Editing a minibinder against a CobE/GbiG C-terminal domain-containing protein

Target, from Alphaproteobacteria: MIAGIGFKSTVTITSFNELFESYIKRYSAFTVATSKEKAINAVFLKFVSTNHLKLVQIEEDAIYNIITPTVSHLSKKFKNVGSFCEAAALAAGGSASKIICERKISSDRLATIAIAETDGD

Starting binder, 83 residues: GNYDGIELREGEFIAKLFAPEKKNFVVALISKKSNVVEPVLIPRRDVKDAEHLRRVMLRRFKEFIKEQRAEEAAKEAKEALNN

In silico complex, binder last:
Amino acid sequence: MIAGIGFKSTVTITSFNELFESYIKRYSAFTVATSKEKAINAVFLKFVSTNHLKLVQIEEDAIYNIITPTVSHLSKKFKNVGSFCEAAALAAGGSASKIICERKISSDRLATIAIAETDGD
Amino acid sequence: GNYDGIELREGEFIAKLFAPEKKNFVVALISKKSNVVEPVLIPRRDVKDAEHLRRVMLRRFKEFIKEQRAEEAAKEAKEALNN
């Protein structure tokens, strides 16, 4: 199980703790994934450390390519990309992974999560 | 002193220090090969100066590298048994 996580720069530890209690614990998704740029955010790193989570960073191009093949048939009108956390979860989970919890947002709307089930390498 | 931008490198491994929050320094230990990121919180009260912080970071960095290499070796041993 992998939790893909997205967040705004104004995110707080409370935003992440809500997602931990509501989703990470429920799905036992103790490996978390986000973009390389987001993976070095100090608030996020504190959250990961205090909850003993495993963190995997994803190259931005890998996230973009997953989104692009999924919606590449649209050619350019997929500005509806509120699926960053889903793309991160799938990128970390690999080609055999699938979304089992679609995008959810913290009550303060500062952080998002999706859960992917992994069934292979 | 100013602690921002301290970075350690050894091959594929990186340790980055971030702007300190009020109580802790935050360090990211990164494997570029596996994409694993291990955060480390170092309490500010445990750090005397910049040189002390660098030594603490280096110790944690070497431990992380050892752990990453052990995990890689275990994975390779498992693959060899499957051949």

The site comprised a helical stretch of the target, bearing Ile40, Ala42, Leu45, Lys46, Val48 and Ser49, and a strand from Lys54 to Gln57. Binder Asn35 and Val37, in the fourth strand, formed backbone hydrogen bonds with target Gln57 and Leu55. Binder Phe18, Val26, Pro39 and Leu41 lay against the helix, while binder Glu21 formed a salt bridge with target Lys46.

All structures and effects described here were computed, and none was confirmed by experiment. Each round was compared with the template, the best design up to that point. Residues belong to the binder unless marked as the target's.

1. E10K+N24E+V36E scored far above the starting design and became the template. Asn24, in the third strand, had made no stable contact, whereas Glu24 formed a salt bridge with target Lys46, which Glu21 released. Val36 had only grazed the target strand; Glu36 rested against target Lys54. Lys10 stayed off the interface. Placing acids beside two lysines probably helped, although no edit was tested alone.

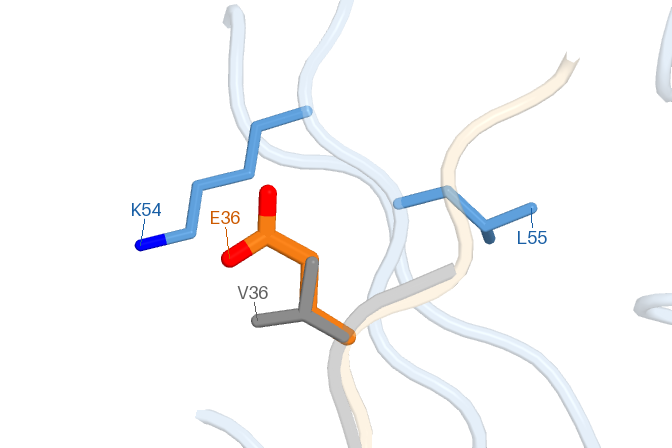
V36E beside target Lys54 and Leu55, with the old side chain gray, the new one orange and target residues blue. Only one of the repeated predictions is pictured each time, with dashes for its possible hydrogen bonds; only those that persist from model to model count as bonds in the text.

2. E7T+F18I+V26P scored far below the template. No reliable pose emerged. Phe18 had covered target Ile40 and Leu45, Val26 had also met that leucine, and Glu7 had lain outside the interface. Proline lacks a backbone amide hydrogen and may have disrupted the third strand.

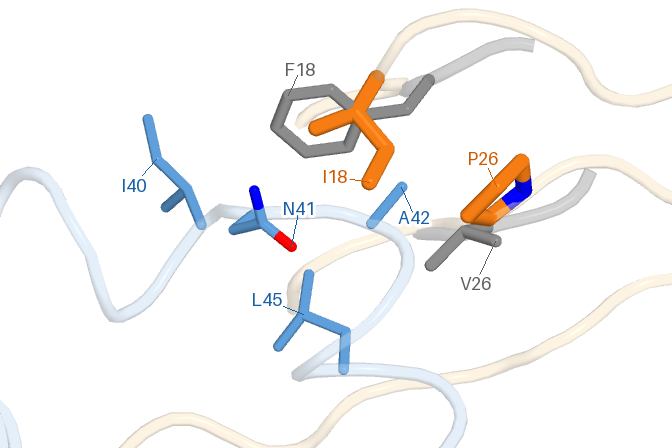
F18I+V26P overlaid on the template pose, near target Ile40, Ala42 and Leu45.

3. The predicted effect of E24K+P39I+L41Q was strongly negative. The binder could not be placed with confidence. Lys24 put a positive charge where an acid had paired with target Lys46, while the other edits changed the shape and polarity of the surface facing target Leu45, Val48 and Ser49. Any of these could have contributed.

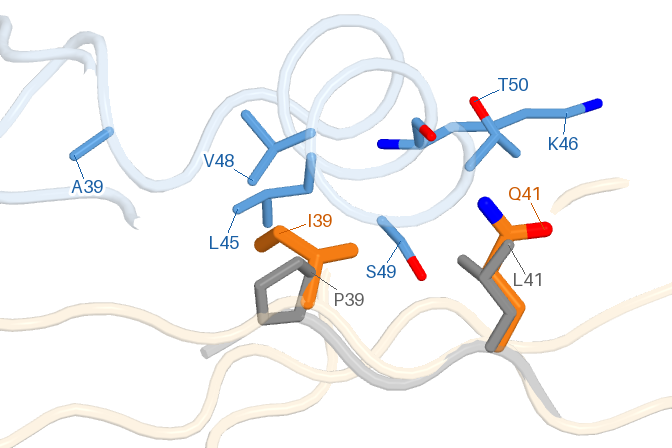
P39I+L41Q overlaid on the template pose, near target Leu45, Lys46 and Ser49.

4. E24D+I30M+P39F was predicted to weaken binding greatly. Its pose was uncertain. Compact Pro39 had nestled against target Leu45, Val48 and Ser49, where phenylalanine may not fit. Asp24 kept its charge but had a shorter reach, and Ile30 had been only peripheral.

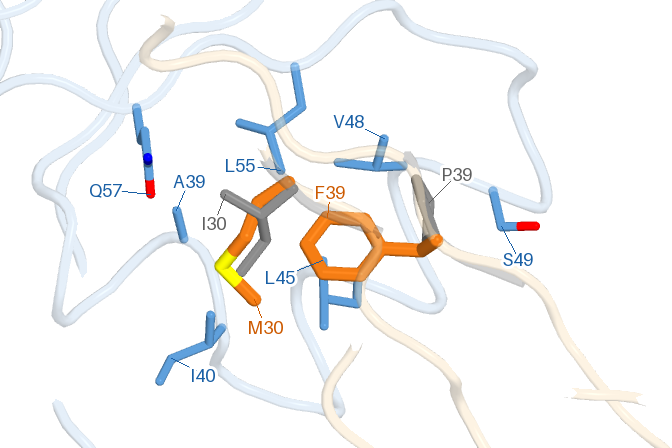
P39F+I30M on the template pose, with target Ile40, Leu45, Val48 and Gln57.

5. E21Q+E36Y+L41M fell far below the template. Without a dependable pose, the cause remained unclear. The edits removed two acids, including the one beside target Lys54, and replaced the leucine lying against target Lys46 and Ser49 with a more flexible side chain.

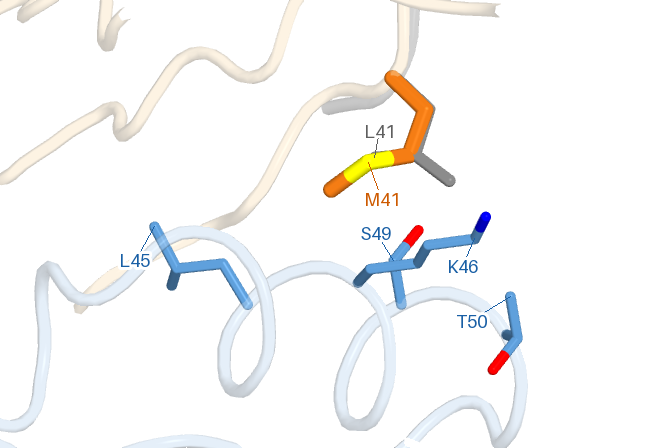
L41M beside target Lys46 and Ser49.

6. D4E+R69K+E71K scored level with the template and was not kept. Position 4, in a loop, and positions 69 and 71, in the binder's helix, had no lasting target contact before or after, consistent with the neutral result.

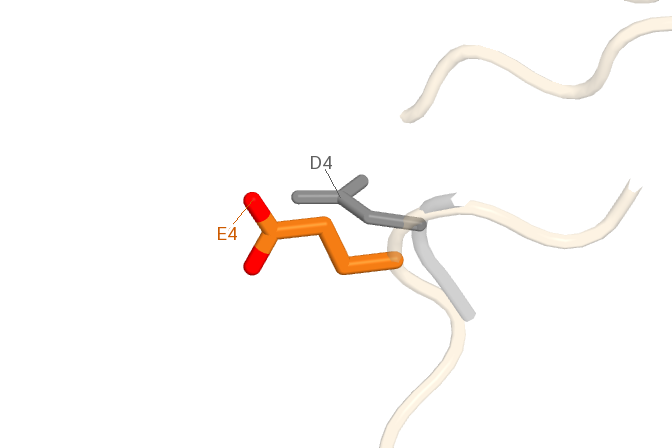
D4E, with no target residue near enough to draw.

7. For E24V+V26L+A28R, the predicted effect was large and negative. No trustworthy complex resulted. Val24 could not form the salt bridge to target Lys46, and Leu26 added bulk beside target Leu45. Ala28 had just reached target Ile40 and Leu45, a nonpolar patch probably ill suited to a long, charged arginine.

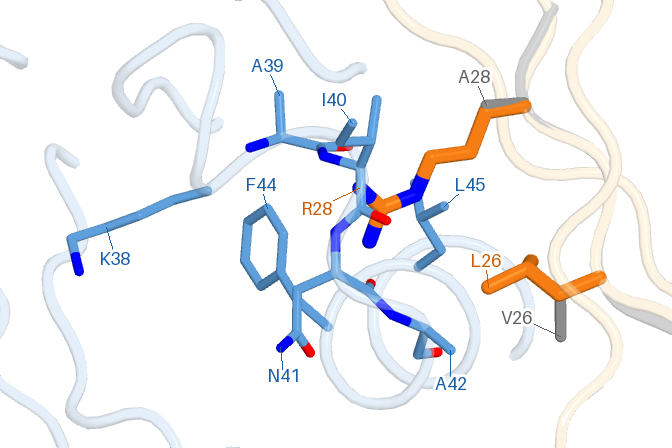
A28R+V26L on the template pose, near target Ile40, Ala42 and Leu45.

8. E24S+N35V+L41W scored far below the template. Its placement was unresolved. Serine removed an acid facing target Lys46, and tryptophan may have crowded the same region. Asn35 had bonded to target Gln57 through its backbone, which valine could in principle also do, so that edit's role was unclear.

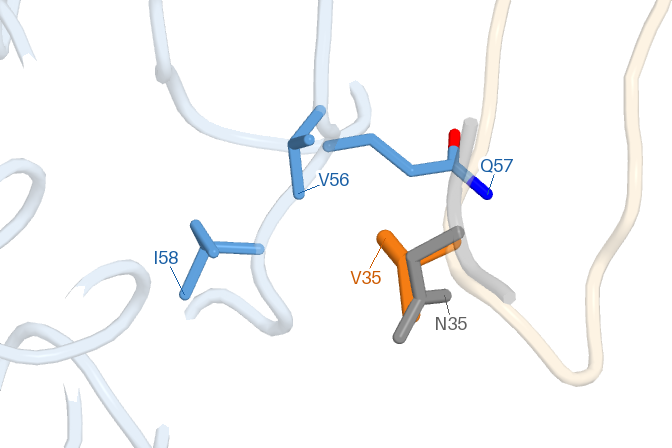
N35V on the template pose, beside target Val56, Gln57 and Ile58.

9. F18I+K23Y+V47I was predicted to strengthen binding greatly, and all three edits entered the template. In the second strand, Ile18 kept the phenylalanine's contacts with target Ile40 and Leu45 and added target Ala42, which Pro20 relinquished. Glu21 regained its salt bridge to target Lys46, and Val26 now also touched that lysine. A smaller, branched side chain may have seated the sheet better on the helix, although Tyr23 and Ile47, loop residues without stable target contacts, could have acted indirectly. The presence of F18I here pointed toward V26P as the likelier problem in round 2.

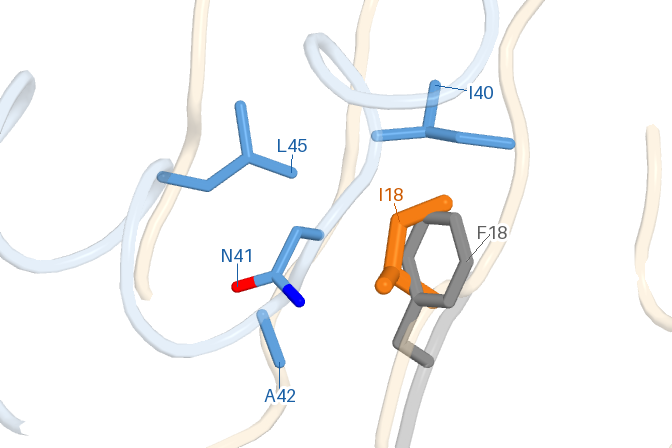
F18I against target Ile40, Ala42 and Leu45.

10. E21N+A28L+L41N scored far below the new template. The pose was unreliable. Asn21 lacked the charge for the restored salt bridge, Asn41 replaced a nonpolar contact with target Lys46 and Ser49, and Leu28 may have been too large beside target Ile40 and Leu45.

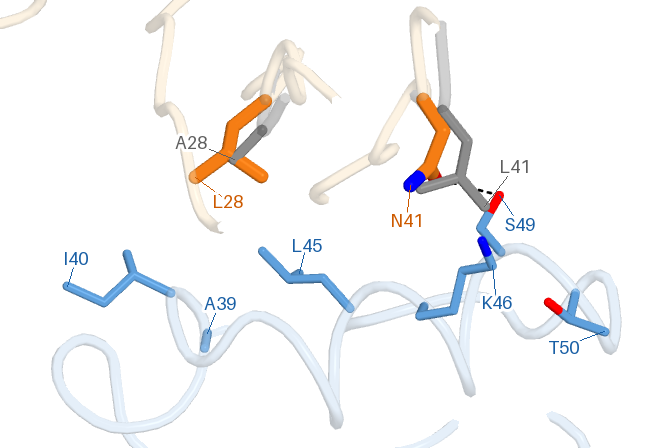
L41N+A28L near target Ile40, Leu45, Lys46 and Ser49.

11. The predicted effect of K22P+E36V+E38M was neutral, and the template stood. Positions 22 and 38 remained off the interface, while Val36 again only brushed target Lys54 and Leu55. Glu36 thus appeared dispensable here, hinting that N24E had mattered more in round 1.

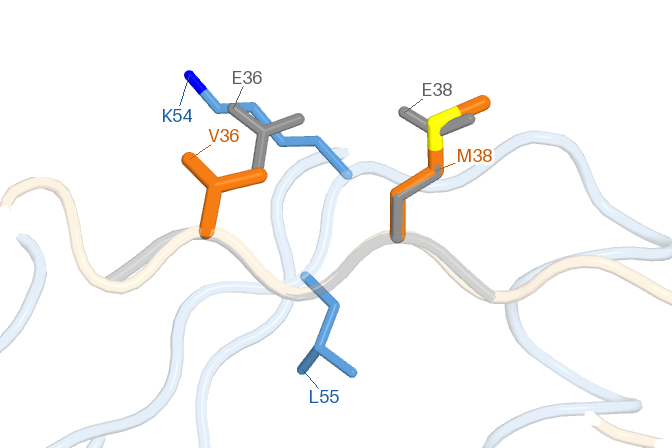
E36V+E38M near target Lys54 and Leu55.

12. V26T+S31D+L41M was predicted to weaken binding. Thr26 retained target Leu45 but lost target Lys46, and the Glu21 salt bridge disappeared. Met41 added a contact with target Leu45, while Asp31 lost the serine's faint touch on target Gln57. A polar hydroxyl at position 26 may have suited the nonpolar patch poorly, but its effect was not isolated.

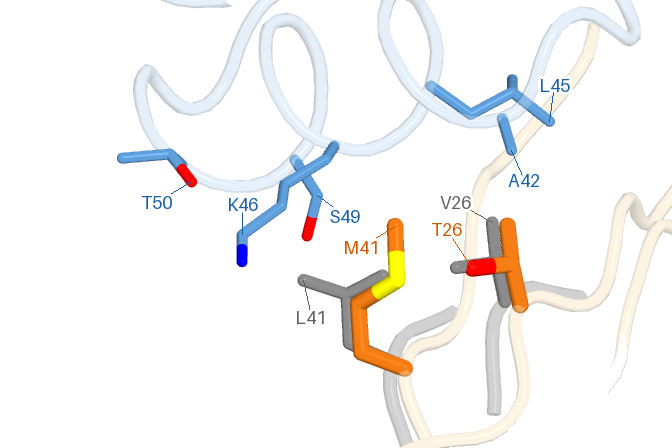
L41M+V26T beside target Leu45, Lys46 and Ser49.

13. I18V+A28D+V37G had a strongly negative predicted effect. No convincing pose was found. Valine shortened the side chain covering target Ile40, Ala42 and Leu45, and aspartate brought charge to that patch. Glycine removed the side chain lying on target Leu55 and Gln57 and may have loosened the strand pairing.

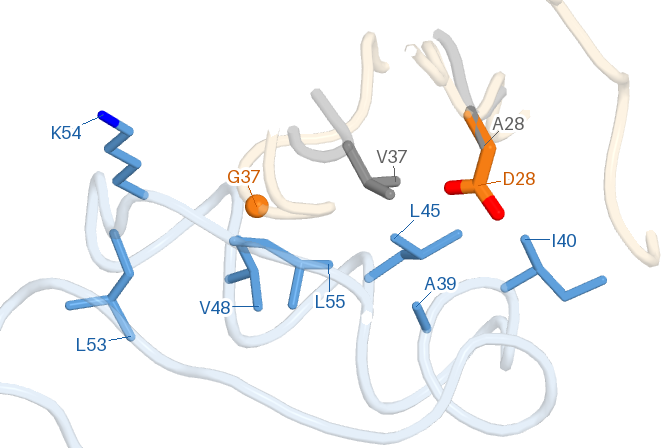
V37G+A28D on the template pose, near target Ile40, Leu45 and Leu55.

14. I30V+V37I+Q68M scored below the template. Ile37 preserved the valine's contacts, Val30 lost a marginal one with target Ile40, and Met68 stayed off the interface. Asn35 gained a hydrogen bond to target Gln57, but Glu21 lost its salt bridge. These mixed changes did not clearly explain the decline.

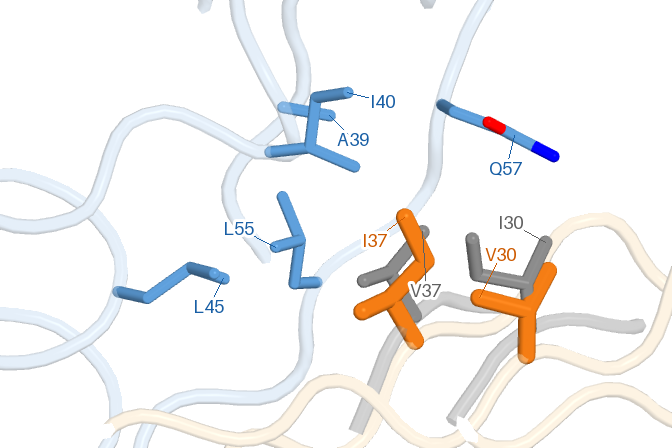
V37I+I30V near target Ile40, Leu55 and Gln57.

15. E21R+V37S+L41F was predicted to weaken binding sharply. The binder's position was uncertain. Arg21 probably repelled target Lys46, formerly its position's salt bridge partner; Ser37 offered less nonpolar surface to target Leu55; and Phe41 added bulk against the helix.

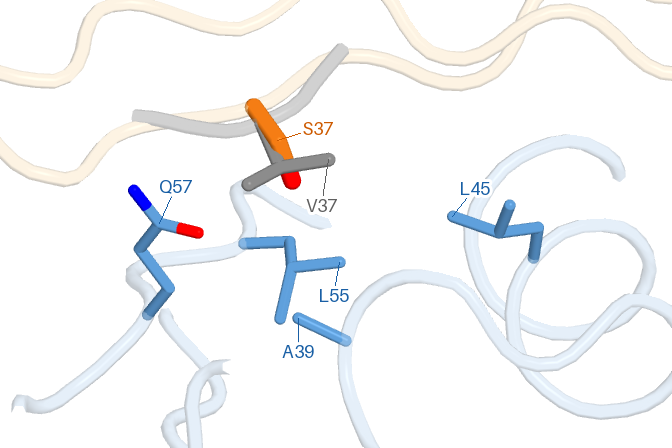
V37S on the template pose, beside target Leu55 and Gln57.

16. I30P+E36D+P39S scored far below the template. It yielded no dependable pose. Proline may have distorted the third strand, and serine gave up the ring that had fitted against target Leu45, Val48 and Ser49. E36D seemed a less likely cause, since position 36 had tolerated valine.

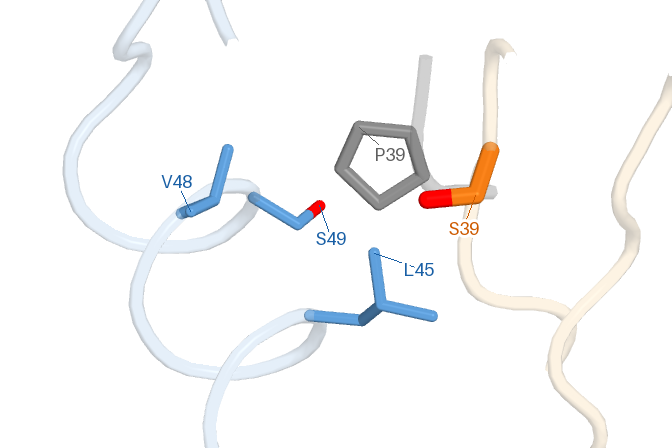
P39S on the template pose, facing target Leu45, Val48 and Ser49.

17. With I18R+E24W+S31E, the predicted effect was strongly negative. The complex was poorly defined. Arginine put charge where Ile18 had met nonpolar target residues, and tryptophan removed an acidic partner of target Lys46. Both were plausible causes, whereas Ser31 had scarcely reached the target.

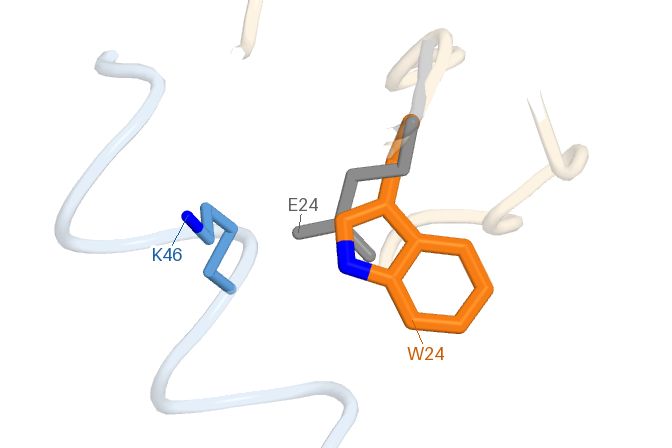
E24W on the template pose, beside target Lys46.

18. L8F+V26I+S31D scored about the same as the template and was not adopted. Ile26 kept target Leu45 and exchanged target Lys46 for Ala42; Phe8 and Asp31 made no stable contact. The Glu21 salt bridge vanished without evident cost, suggesting that neither its loss nor S31D alone explained round 12.

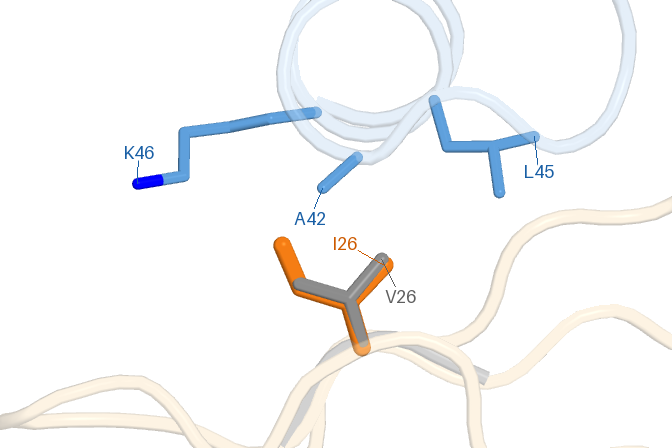
V26I against target Ala42, Leu45 and Lys46.

19. E21N+V37M+P39W scored far below the template. No pose could be trusted. Besides removing an acid near target Lys46, the edits enlarged two compact residues that had rested on target Leu55 and the helix, possibly forcing the paired strands apart.

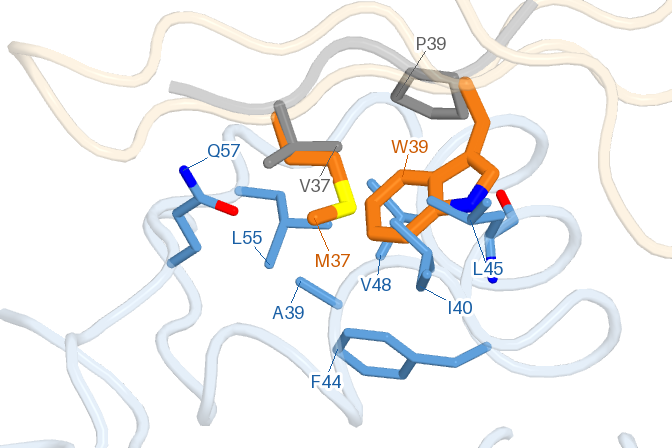
P39W+V37M on the template pose, near target Leu45, Val48 and Leu55.

The best design came from round 9, carried E10K+F18I+K23Y+N24E+V36E+V47I, and scored far above the start with a confidently predicted interface: GNYDGIELRKGEFIAKLIAPEKYEFVVALISKKSNEVEPVLIPRRDIKDAEHLRRVMLRRFKEFIKEQRAEEAAKEAKEALNN

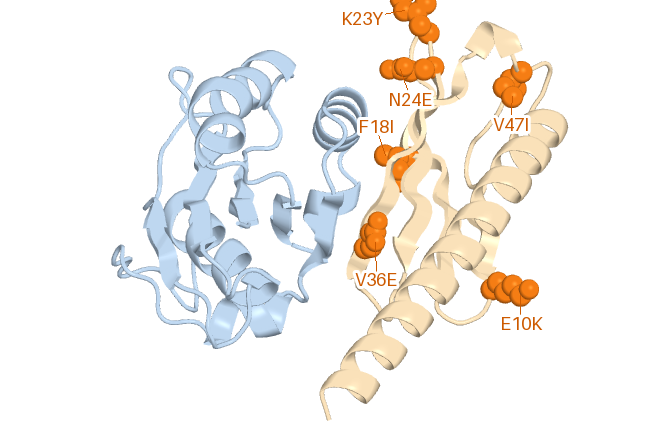
The final complex, with the target pale blue, the binder pale orange and side chains that differ from the start as orange spheres.

Because edits came in groups, preferences at single positions remained inferences. The predictions favored a binder strand paired through the backbones of Asn35 and Val37 with target Gln57 and Leu55. Against the target helix they favored moderately sized nonpolar side chains: Ile18, valine or isoleucine at 26, Pro39 and Leu41, with a small alanine at 28. They also favored acids near target Lys46, especially Glu24; the Glu21 salt bridge and the Glu36 contact with target Lys54 appeared less essential. Changes to avoid, on this evidence, were proline in the third strand, charge at 18 or 28, positive charge facing target Lys46, replacement of Val37, and bulky or polar residues at 39 and 41.